# Designing a minibinder for a Ku70/Ku80 N-terminal domain

The target is a Ku70/Ku80 N-terminal alpha/beta domain-containing protein from the crustacean group Pleocyemata, and the sequence may cover just one domain of it.

Target sequence: MPPRAKPGEGIVVVLDVGPGVRAGTDTTFFAQSKKCLINILQRKMYAEKCRDMVGLVLCGSNETDNALATDNQYRNIKLLQPPLTVTWDIINRVENISGGRESGDWLDALVVAMDLLHDPDGIRFSNKRIILMTDFSGEFSDDQTTQIIAGLKNHEIELSVM

The site spans strands, helices and loops. It includes the target's strand from Glu158 to Met162, a helix running past Gln32 to Lys44, and the region around Trp106, Phe136 and Ile149. The binder has 94 residues and meets this surface with several strands and a helix.

Starting binder: SLKAEFYIIVGGKIVARVEVEENEDDPDEIIFIIRDADGEVLLELPLPKNTTFIFFDKDGELVVVKPDSDEDDYDDEEKELIADFAKFYKEANN

In silico complex, binder last:
């Protein structure tokens, strides 16, 4: 009987693509974030036997495309990829991201990201992390704060804020 | 008590302030606070104490805050993330 492979880390990157992170003339927070994200993805794709799975959520996209969206909630948040092993497909898609015209609520994006890391039996991921890439320049509401702290603690999700 | 303070700067102007404080009511939490330029609270968000914050100050220096850690308490993934962010910020400032 072959041994089962151990799961890798589950990572969801929330990338702010709204007008706020694109303010300025030359190098923007958005440009820096894309370069950093591409480097993270390339490292995981080339790493020997890497089983890490990376999801990507856009905050401030023109499209609204996520599992939690309603007519008036979770707007301008696009699931680009659920947690999957890294291939050239997602790297190429990140390189071609155009920014959105309206901000997204980064607190809503965190809830979308936490939903993607759902792992009730603990078999999908060895560890869970959300990487939030935003300068906080977009509009947000505080109606999700209780849900966010509860979700992070109960599901043991580590948060890195950049 | 205050663990860290950052400034959100847009177009050379400080438009907001971010603070990280200990949660006196729950030692497993910190409170992430955003204030506007007038000092009014825009957000209070409780977060787990193991949350890591990475930013660049006005002089372009990397600052890393992990409220529940001593120095050298970053795991290998955190160290690599920090190094990547520092690398691409420097390239952008050429």
């Amino acid at each position: 009987m072959p041994p089962r492979a151990k799961p890798g880390e589950g990572i969801v990157v929330v990338l702010d693509v709204g007008p706020g992170v694109r303010a300025g003339t030359d190098t923007t927070f958005f440009a820096q974030s894309k370069k950093c994200l591409i480097n993270i993805l390339q490292r995981k794709m080339y790493a020997e036997k890497c089983r890490d799975m990376v999801g990507l959520v856009l905050c401030g996209s023109n499209e609204t495309d996520n599992a939690l969206a309603t007519d008036n909630q979770y707007r301008n948040i696009k699931l680009l990829q659920p947690p999957l092993t890294v291939t050239w497909d997602i790297i190429n898609r990140v390189e071609n991201i155009s920014g959105g015209r309206e901000s997204g609520d980064w607190l809503d994006a965190l809830v979308v990201a936490m939903d993607l890391l759902h792992d009730p039996d603990g078999i999908r991921f060895s560890n869970k992390r959300i990487i939030l890439m935003t300068d906080f320049s977009g509009e947000f509401s505080d109606d999700q704060t209780t849900q966010i702290i509860a979700g992070l603690k109960n599901h043991e999700i580590e948060l890195s804020v950049m | 008590s205050l663990k860290a303070e950052f400034y959100i700067i847009v177009g050379g102007k400080i438009v907001a302030r971010v603070e990280v404080e200990e949660n006196e009511d729950d030692p497993d939490e910190i409170i992430f606070i955003i204030r506007d330029a007038d000092g009014e609270v825009l957000l209070e968000l409780p977060l787990p104490k193991n949350t890591t914050f990475i930013f660049f100050d006005k002089d372009g220096e990397l600052v890393v805050v992990k409220p529940d850690s001593d120095e050298d308490d970053y795991d290998d993934e955190e160290k690599e993330l920090i190094a990547d962010f520092a690398k691409f910020y420097k390239e952008a400032n050429n």

Every structure and outcome here comes from computational prediction, and none is measured. Each candidate carries mutations made in the best design so far and is compared with it.

## Strands 3 and 5, the helix and its loop

Q: Is a candidate with Phe53→Met and Leu81→Phe expected to bind less well than the starting design?

A: Yes, far weaker binding is predicted. In the starting binder, Phe53 on strand 5 rests on target Val161, while Leu81 in the helix nestles against target Ile40, Ile131 and Met162. The candidate has no reliably modelled position on the target, so its contacts cannot be read. An aromatic ring might crowd the space around position 81, but either mutation could be responsible.

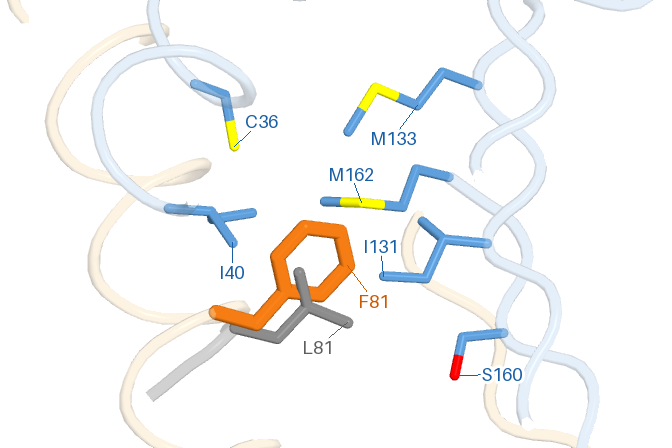
Binder Leu81→Phe near target Ile40, Ile131 and Met162, with the old side chain gray, the new one orange and target residues blue. Each close-up shows one of several predicted models, with close polar atoms joined by dashes; only those that persist from model to model count as bonds in the text.

Q: Is the target predicted to be bound less tightly after Asp75→Leu?

A: Yes, less tightly in the prediction. Asp75, in the binder loop before the helix, forms a salt bridge with target Arg129 and lies near the like-charged target Glu158. Leucine hardly reaches either, and binder Phe32 also loses target Trp106. The salt bridge seems to be worth more than relief from the repulsion.

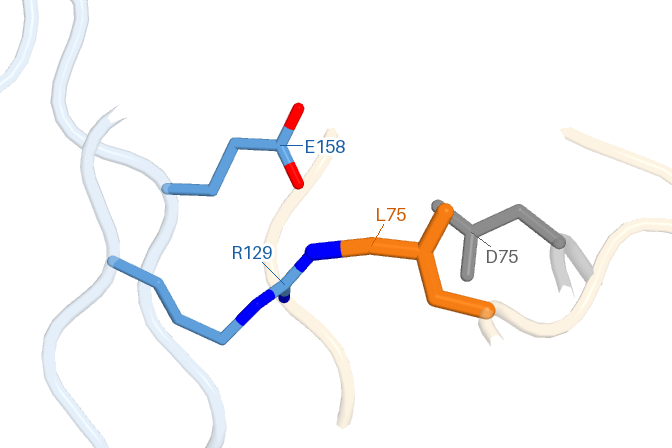
Binder Asp75→Leu beside target Arg129 and Glu158.

Q: How is a candidate with Glu29→Asp and Phe53→Trp expected to fare?

A: It is predicted to fare far worse. Binder Glu29, on strand 3, lies against target Ile149 and pairs with target Lys153, while binder Phe53 covers target Val161. Aspartate shortens the reach of one, and tryptophan adds bulk to the other. No dependable complex emerges, so contacts cannot settle which matters.

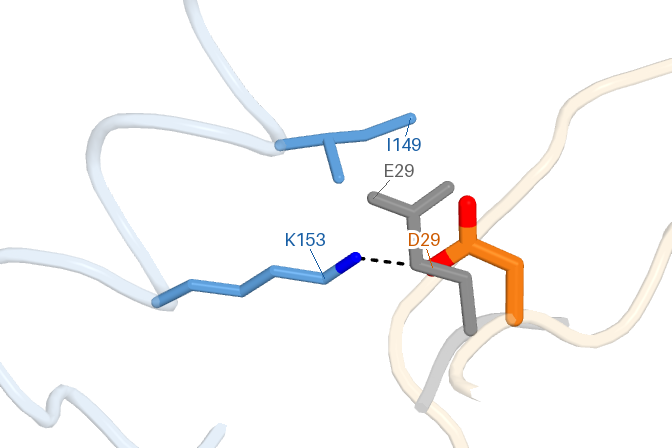
Binder Glu29→Asp beside target Ile149 and Lys153.

## Strand 4, strand 5 and the helix

Q: Is Leu42→Trp predicted to enhance affinity, reduce it or leave it unchanged?

A: The prediction is that it reduces affinity. Leu42, on binder strand 4, only grazes target Phe140, whereas tryptophan lies against target Phe136 and Ser137. Binder Asp84 gains target Ile40, but binder Ile8, Phe32 and Ile34 lose their contacts with target Phe136, Trp106 and Phe140, respectively. The large ring probably makes room for itself at its neighbours' expense.

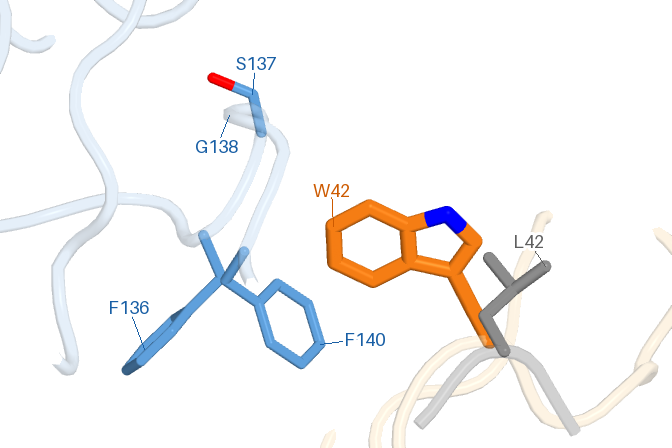
Binder Leu42→Trp near target Phe136, Ser137 and Phe140, with the old binder laid onto the new pose.

Q: Is weaker binding expected with Thr52→His and Phe88→Leu?

A: Yes, much weaker binding is predicted. Binder position 52, on strand 5, keeps its backbone hydrogen bonds to target Leu159 and Val161. In the binder helix, Phe88 lies across target Lys35, Cys36 and Asn39, but leucine no longer reaches Asn39. Binder Asp84 also loses its hydrogen bond to that residue. The visible losses are along the helix, though histidine may contribute too.

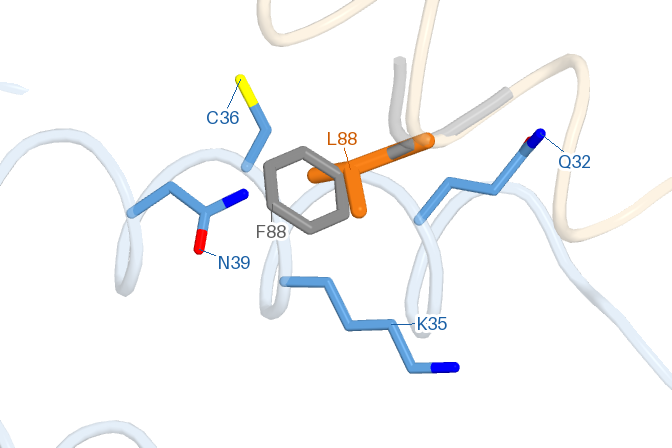
Binder Phe88→Leu beside target Lys35, Cys36 and Asn39.

Q: Is the target predicted to be bound less tightly after Glu77→Phe?

A: No, it is predicted to be bound more tightly, and this candidate becomes the best design so far. Glu77, in the binder helix, has a salt bridge with target Lys44 but sits near the negatively charged target Glu9 and Asp52. Phenylalanine instead packs against target Ile11, Lys44, Arg129 and Ile131, and binder Thr52 gains target Ser160. The long stems of lysine and arginine can serve as hydrophobic walls, so the ring probably fills a greasy recess while removing the repulsion.

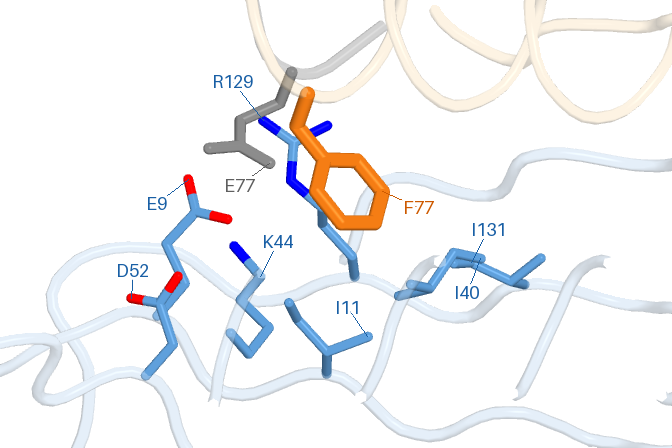
Binder Glu77→Phe among target Glu9, Ile11, Lys44, Asp52, Arg129 and Ile131.

Q: How is Leu45→Met expected to fare?

A: About equally in the prediction, so it is not kept. Leu45, on binder strand 4, touches target Trp106, Leu107, Thr145 and Ile148, and methionine retains all but Trp106. Elsewhere, binder Leu43 loses target Leu107, while binder Ile8 and Phe55 gain target Asp135 and Val161. One flexible hydrophobic side chain appears able to stand in for another here.

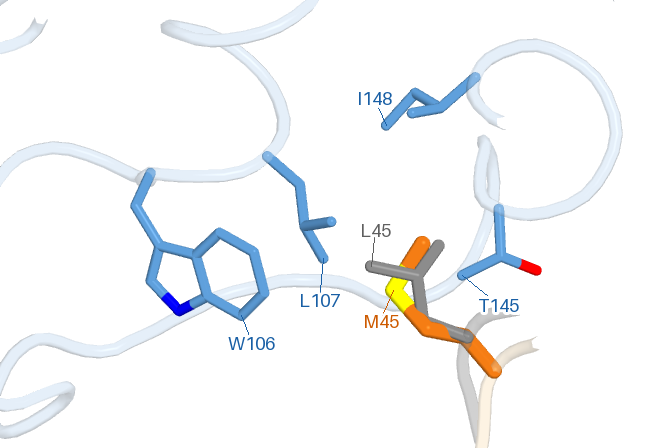
Binder Leu45→Met among target Trp106, Leu107, Thr145 and Ile148.

## Strands 1, 2 and 5

Q: How would you categorise the predicted effect of Val10→Lys on affinity?

A: It is predicted to enhance affinity, and it is carried forward alongside Phe77. Val10, on binder strand 1, has no lasting contact with the target. Lysine reaches target Asp135, forming a salt bridge, and hydrogen-bonds to the backbone of target Gly20. Binder Val18 and Ile34 also gain target Phe136 and Trp106. Length and positive charge appear to let this position use polar partners that valine cannot.

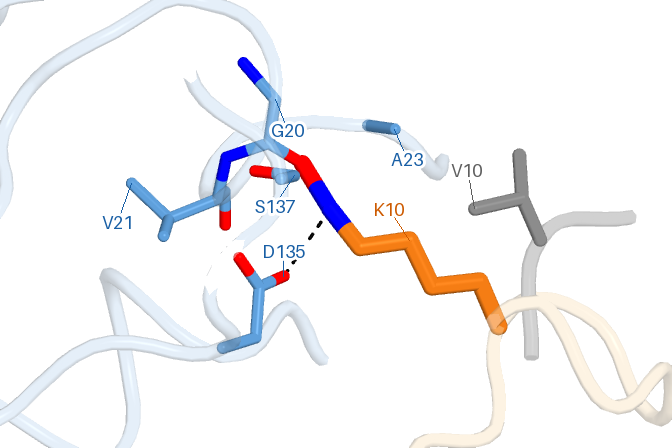
Binder Val10→Lys near target Gly20 and Asp135.

Q: Is a candidate with Ala16→Arg and Thr52→Leu expected to bind less well?

A: No, better binding is predicted, and both mutations join the best design so far. Ala16, on binder strand 2, makes no consistent contact. Arginine lies against target Phe136 and hydrogen-bonds to the backbone of target Phe136 and Ser137. Binder Leu52, like threonine, pairs with the backbone of target Leu159 and Val161 and touches target Ser160. The new contacts belong to arginine, but this candidate cannot divide the credit.

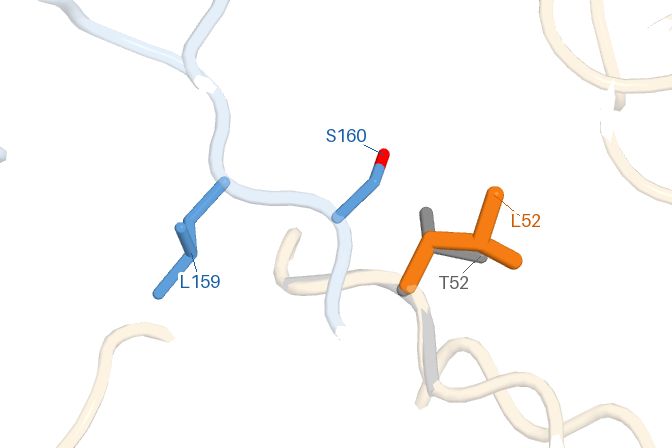
Binder Thr52→Leu beside target Leu159 and Ser160.

## The helix tip and strands 3 and 4

Q: Is the target predicted to be bound less tightly after Ala92→Asn?

A: No, about equally tightly in the prediction, and the mutation is not kept. Ala92, near the end of the binder helix, rests on target Gln32, which asparagine only brushes. Binder Phe88 loses a backbone hydrogen bond to that glutamine, and binder Glu91 leaves target Thr27. These peripheral contacts seem to matter little.

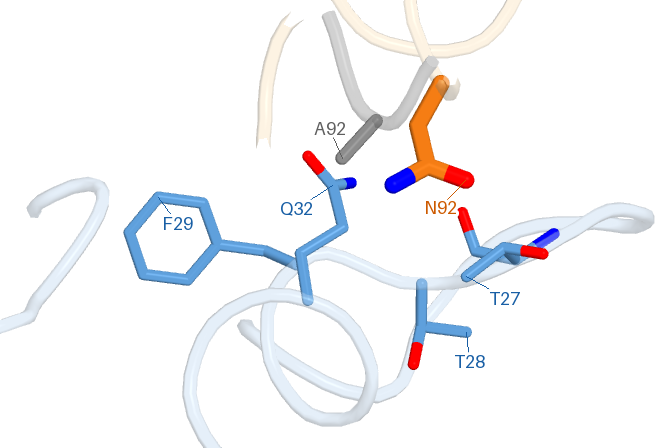
Binder Ala92→Asn near target Thr27 and Gln32.

Q: How is Ile34→Thr expected to compare with the best design so far?

A: It is predicted to fare about the same, so isoleucine stays. On binder strand 3, Ile34 touches target Trp106, Phe136 and Phe140, while the smaller, more polar threonine keeps only Phe136. Binder Ile8 and Phe32 gain target Phe136 and Val161, perhaps compensating, although binder Leu43 and Tyr89 lose links to target Asp142 and Ser33.

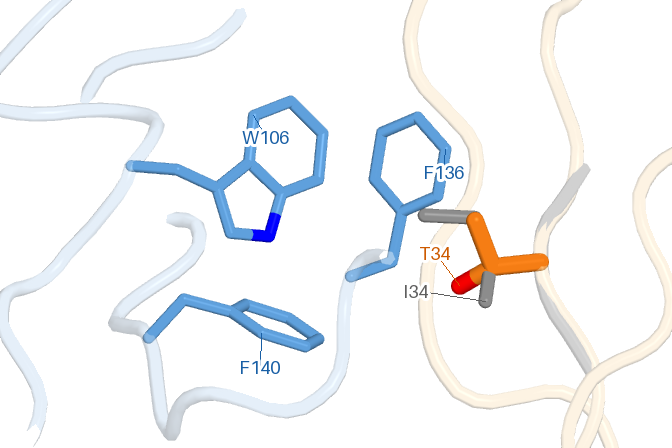
Binder Ile34→Thr beside target Trp106, Phe136 and Phe140.

Q: Are Leu45→Gln and Lys66→Val together predicted to enhance affinity, reduce it or leave it unchanged?

A: They are predicted to reduce it. Binder Gln45 hydrogen-bonds to the backbone of target Thr145 and touches target Ile148, but gives up leucine's packing on target Trp106 and Leu107. Lys66, in a binder loop, only skims target Glu158, and valine makes no stable contact. Since methionine is tolerated at 45, a polar amide in this hydrophobic patch is a plausible cause, though the lost positive charge at 66 may also count.

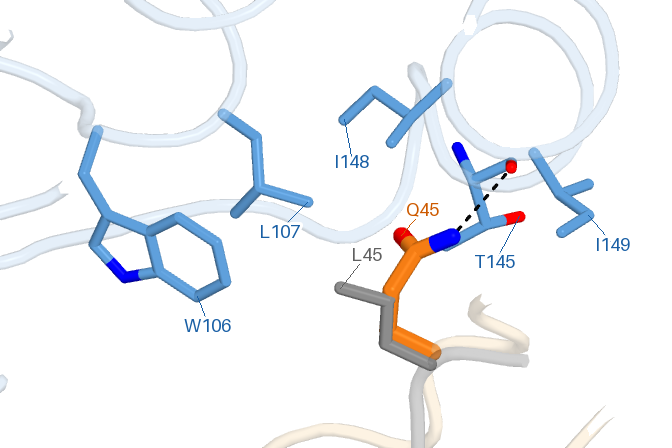
Binder Leu45→Gln among target Trp106, Leu107, Thr145 and Ile148.

Q: Is weaker binding expected with Phe32→Lys?

A: Yes, far weaker binding is predicted. Both side chains at this position on binder strand 3 touch target Phe136. With lysine, however, binder Val18 and Phe55 lose that ring, and binder Glu29 stops packing on target Lys153. A charge placed in the hydrophobic cluster probably unsettles it.

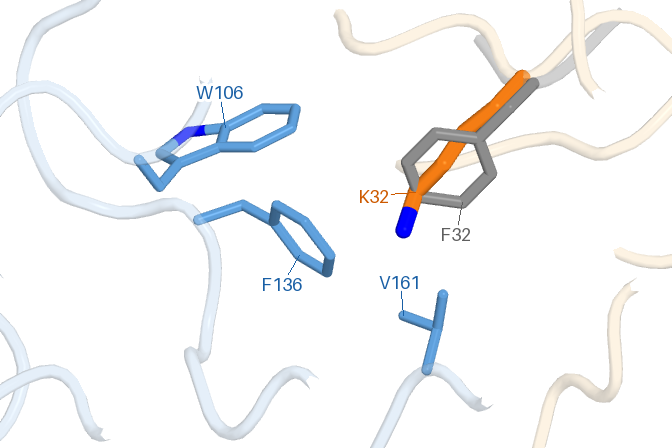
Binder Phe32→Lys near target Trp106, Phe136 and Val161.

Q: Is the target predicted to be bound less tightly after Leu43→Phe?

A: No, it is predicted to be bound about equally tightly, so leucine stays. Leu43, on binder strand 4, already touches target Trp106, Leu107, Phe140 and Asp142. Phenylalanine adds target Ser141 and Thr145, while binder Tyr89 loses its hydrogen bond to target Ser33. There seems to be room for the ring but little to gain from it.

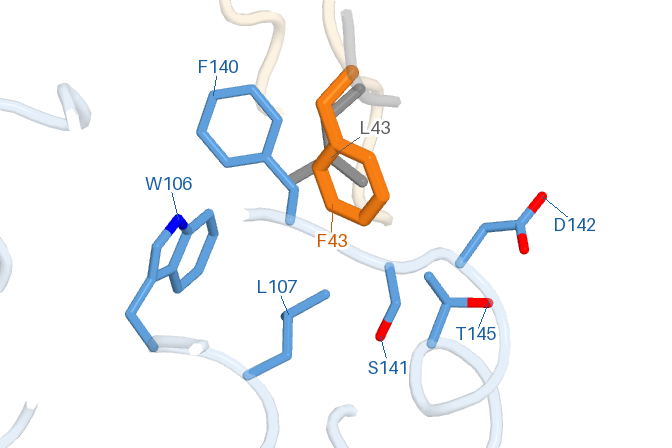
Binder Leu43→Phe among target Trp106, Leu107, Phe140, Ser141, Asp142 and Thr145.

## Strands 2 and 3 and the helix

Q: Briefly, how is a candidate with Arg16→Leu and Glu78→Phe expected to fare?

A: It is predicted to fare far worse. Binder Leu16 still touches target Phe136 but cannot supply arginine's hydrogen bonds to the target backbone. In the binder helix, Phe78 removes a like charge near target Glu158 and lies against target Arg129. Despite some gains elsewhere, binder Tyr89 loses its packing on target Ser33, Cys36 and Met162. The result fits a useful role for Arg16, without separating the mutations.

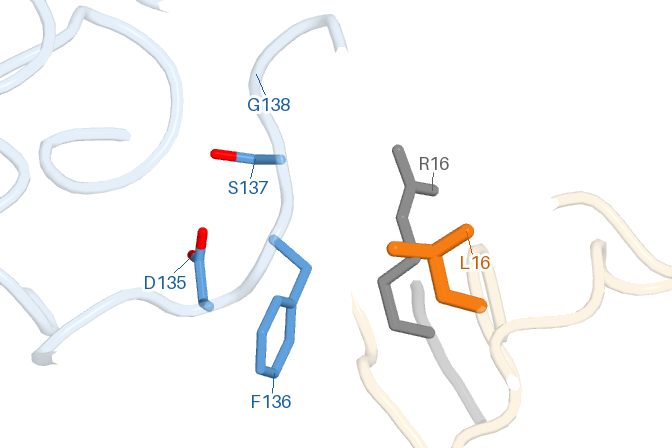
Binder Arg16→Leu beside target Phe136 and Ser137.

Q: How would you categorise the predicted effect of Phe88→Leu alone?

A: It is predicted to reduce affinity. Binder Leu88 keeps target Lys35 and Cys36 and the backbone hydrogen bond to target Gln32. As in the pairing with Thr52→His, it falls short of target Asn39, and binder Asp84 loses its hydrogen bond there. Binder Tyr89 also loses links to target Phe29 and Ser33. The broad ring probably helps seat the binder helix against the target's.

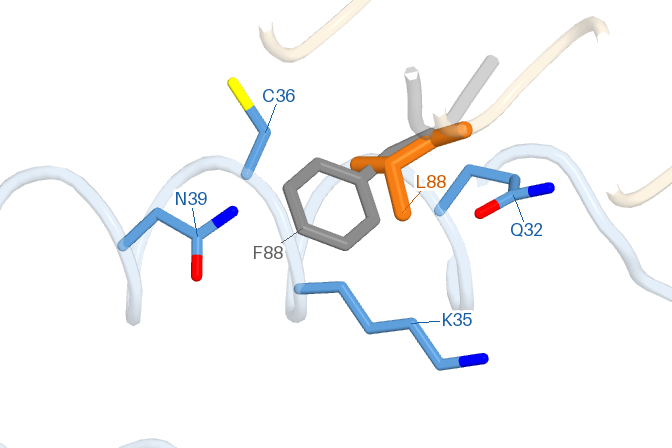
Binder Phe88→Leu near target Gln32, Lys35, Cys36 and Asn39.

Q: Is weaker binding expected with Glu29→Ile and Glu91→Met?

A: No, comparable binding is predicted, and neither mutation is kept. Binder Ile29 gives up the salt bridge with target Lys153 and scarcely meets target Ile149. In the binder helix, Met91 loses glutamate's contact with target Thr27. That salt bridge therefore looks dispensable, which casts some suspicion on tryptophan in the earlier pairing of Glu29→Asp with Phe53→Trp.

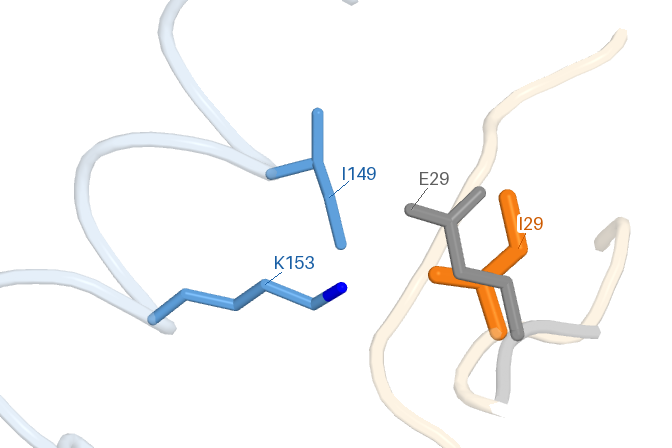
Binder Glu29→Ile beside target Ile149 and Lys153.

## The whole interface

The best design overall carries Val10→Lys, Ala16→Arg, Thr52→Leu and Glu77→Phe. It is predicted to bind far better than the starting design, with a confidently modelled interface.

Final binder: SLKAEFYIIKGGKIVRRVEVEENEDDPDEIIFIIRDADGEVLLELPLPKNTLFIFFDKDGELVVVKPDSDEDDYDDFEKELIADFAKFYKEANN

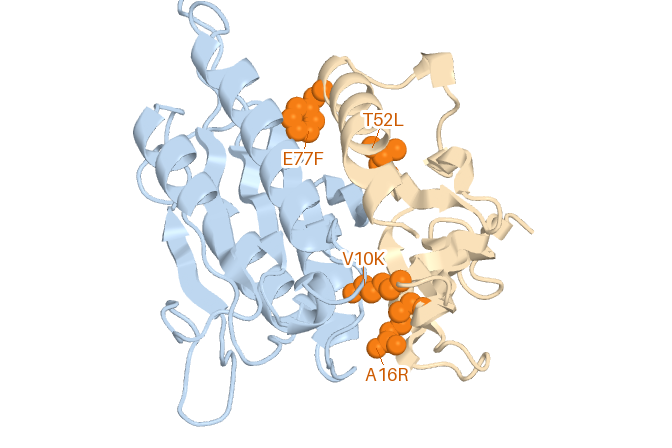
The whole final complex, with the target pale blue, the binder pale orange and side chains that differ from the start as orange spheres.

The predictions favor a binder whose strand 5 pairs backbone to backbone with target Leu159 and Val161, with hydrophobic packing on either side. On the binder's sheet, they favor phenylalanine at 32 against target Phe136, leucine or phenylalanine at 43, and leucine or methionine at 45. On its helix, they favor aromatic rings at 77, by target Ile11 and Ile131, and at 88, across target Lys35, Cys36 and Asn39.

Among polar binder residues, the predictions favor Lys10 reaching target Asp135 and Asp75 pairing with target Arg129. Arg16, bonding to the backbone of the target's Phe136 loop, also looks useful, though it is never changed alone. Binder positions 29, 34, 91 and 92 appear more forgiving.

The predictions weigh against lysine at binder position 32, tryptophan at 42, and leucine at 75 or 88. The evidence against glutamine at 45, or against replacing Phe53 or Leu81, comes only from paired mutations, so keeping the original hydrophobic residues there is the cautious choice.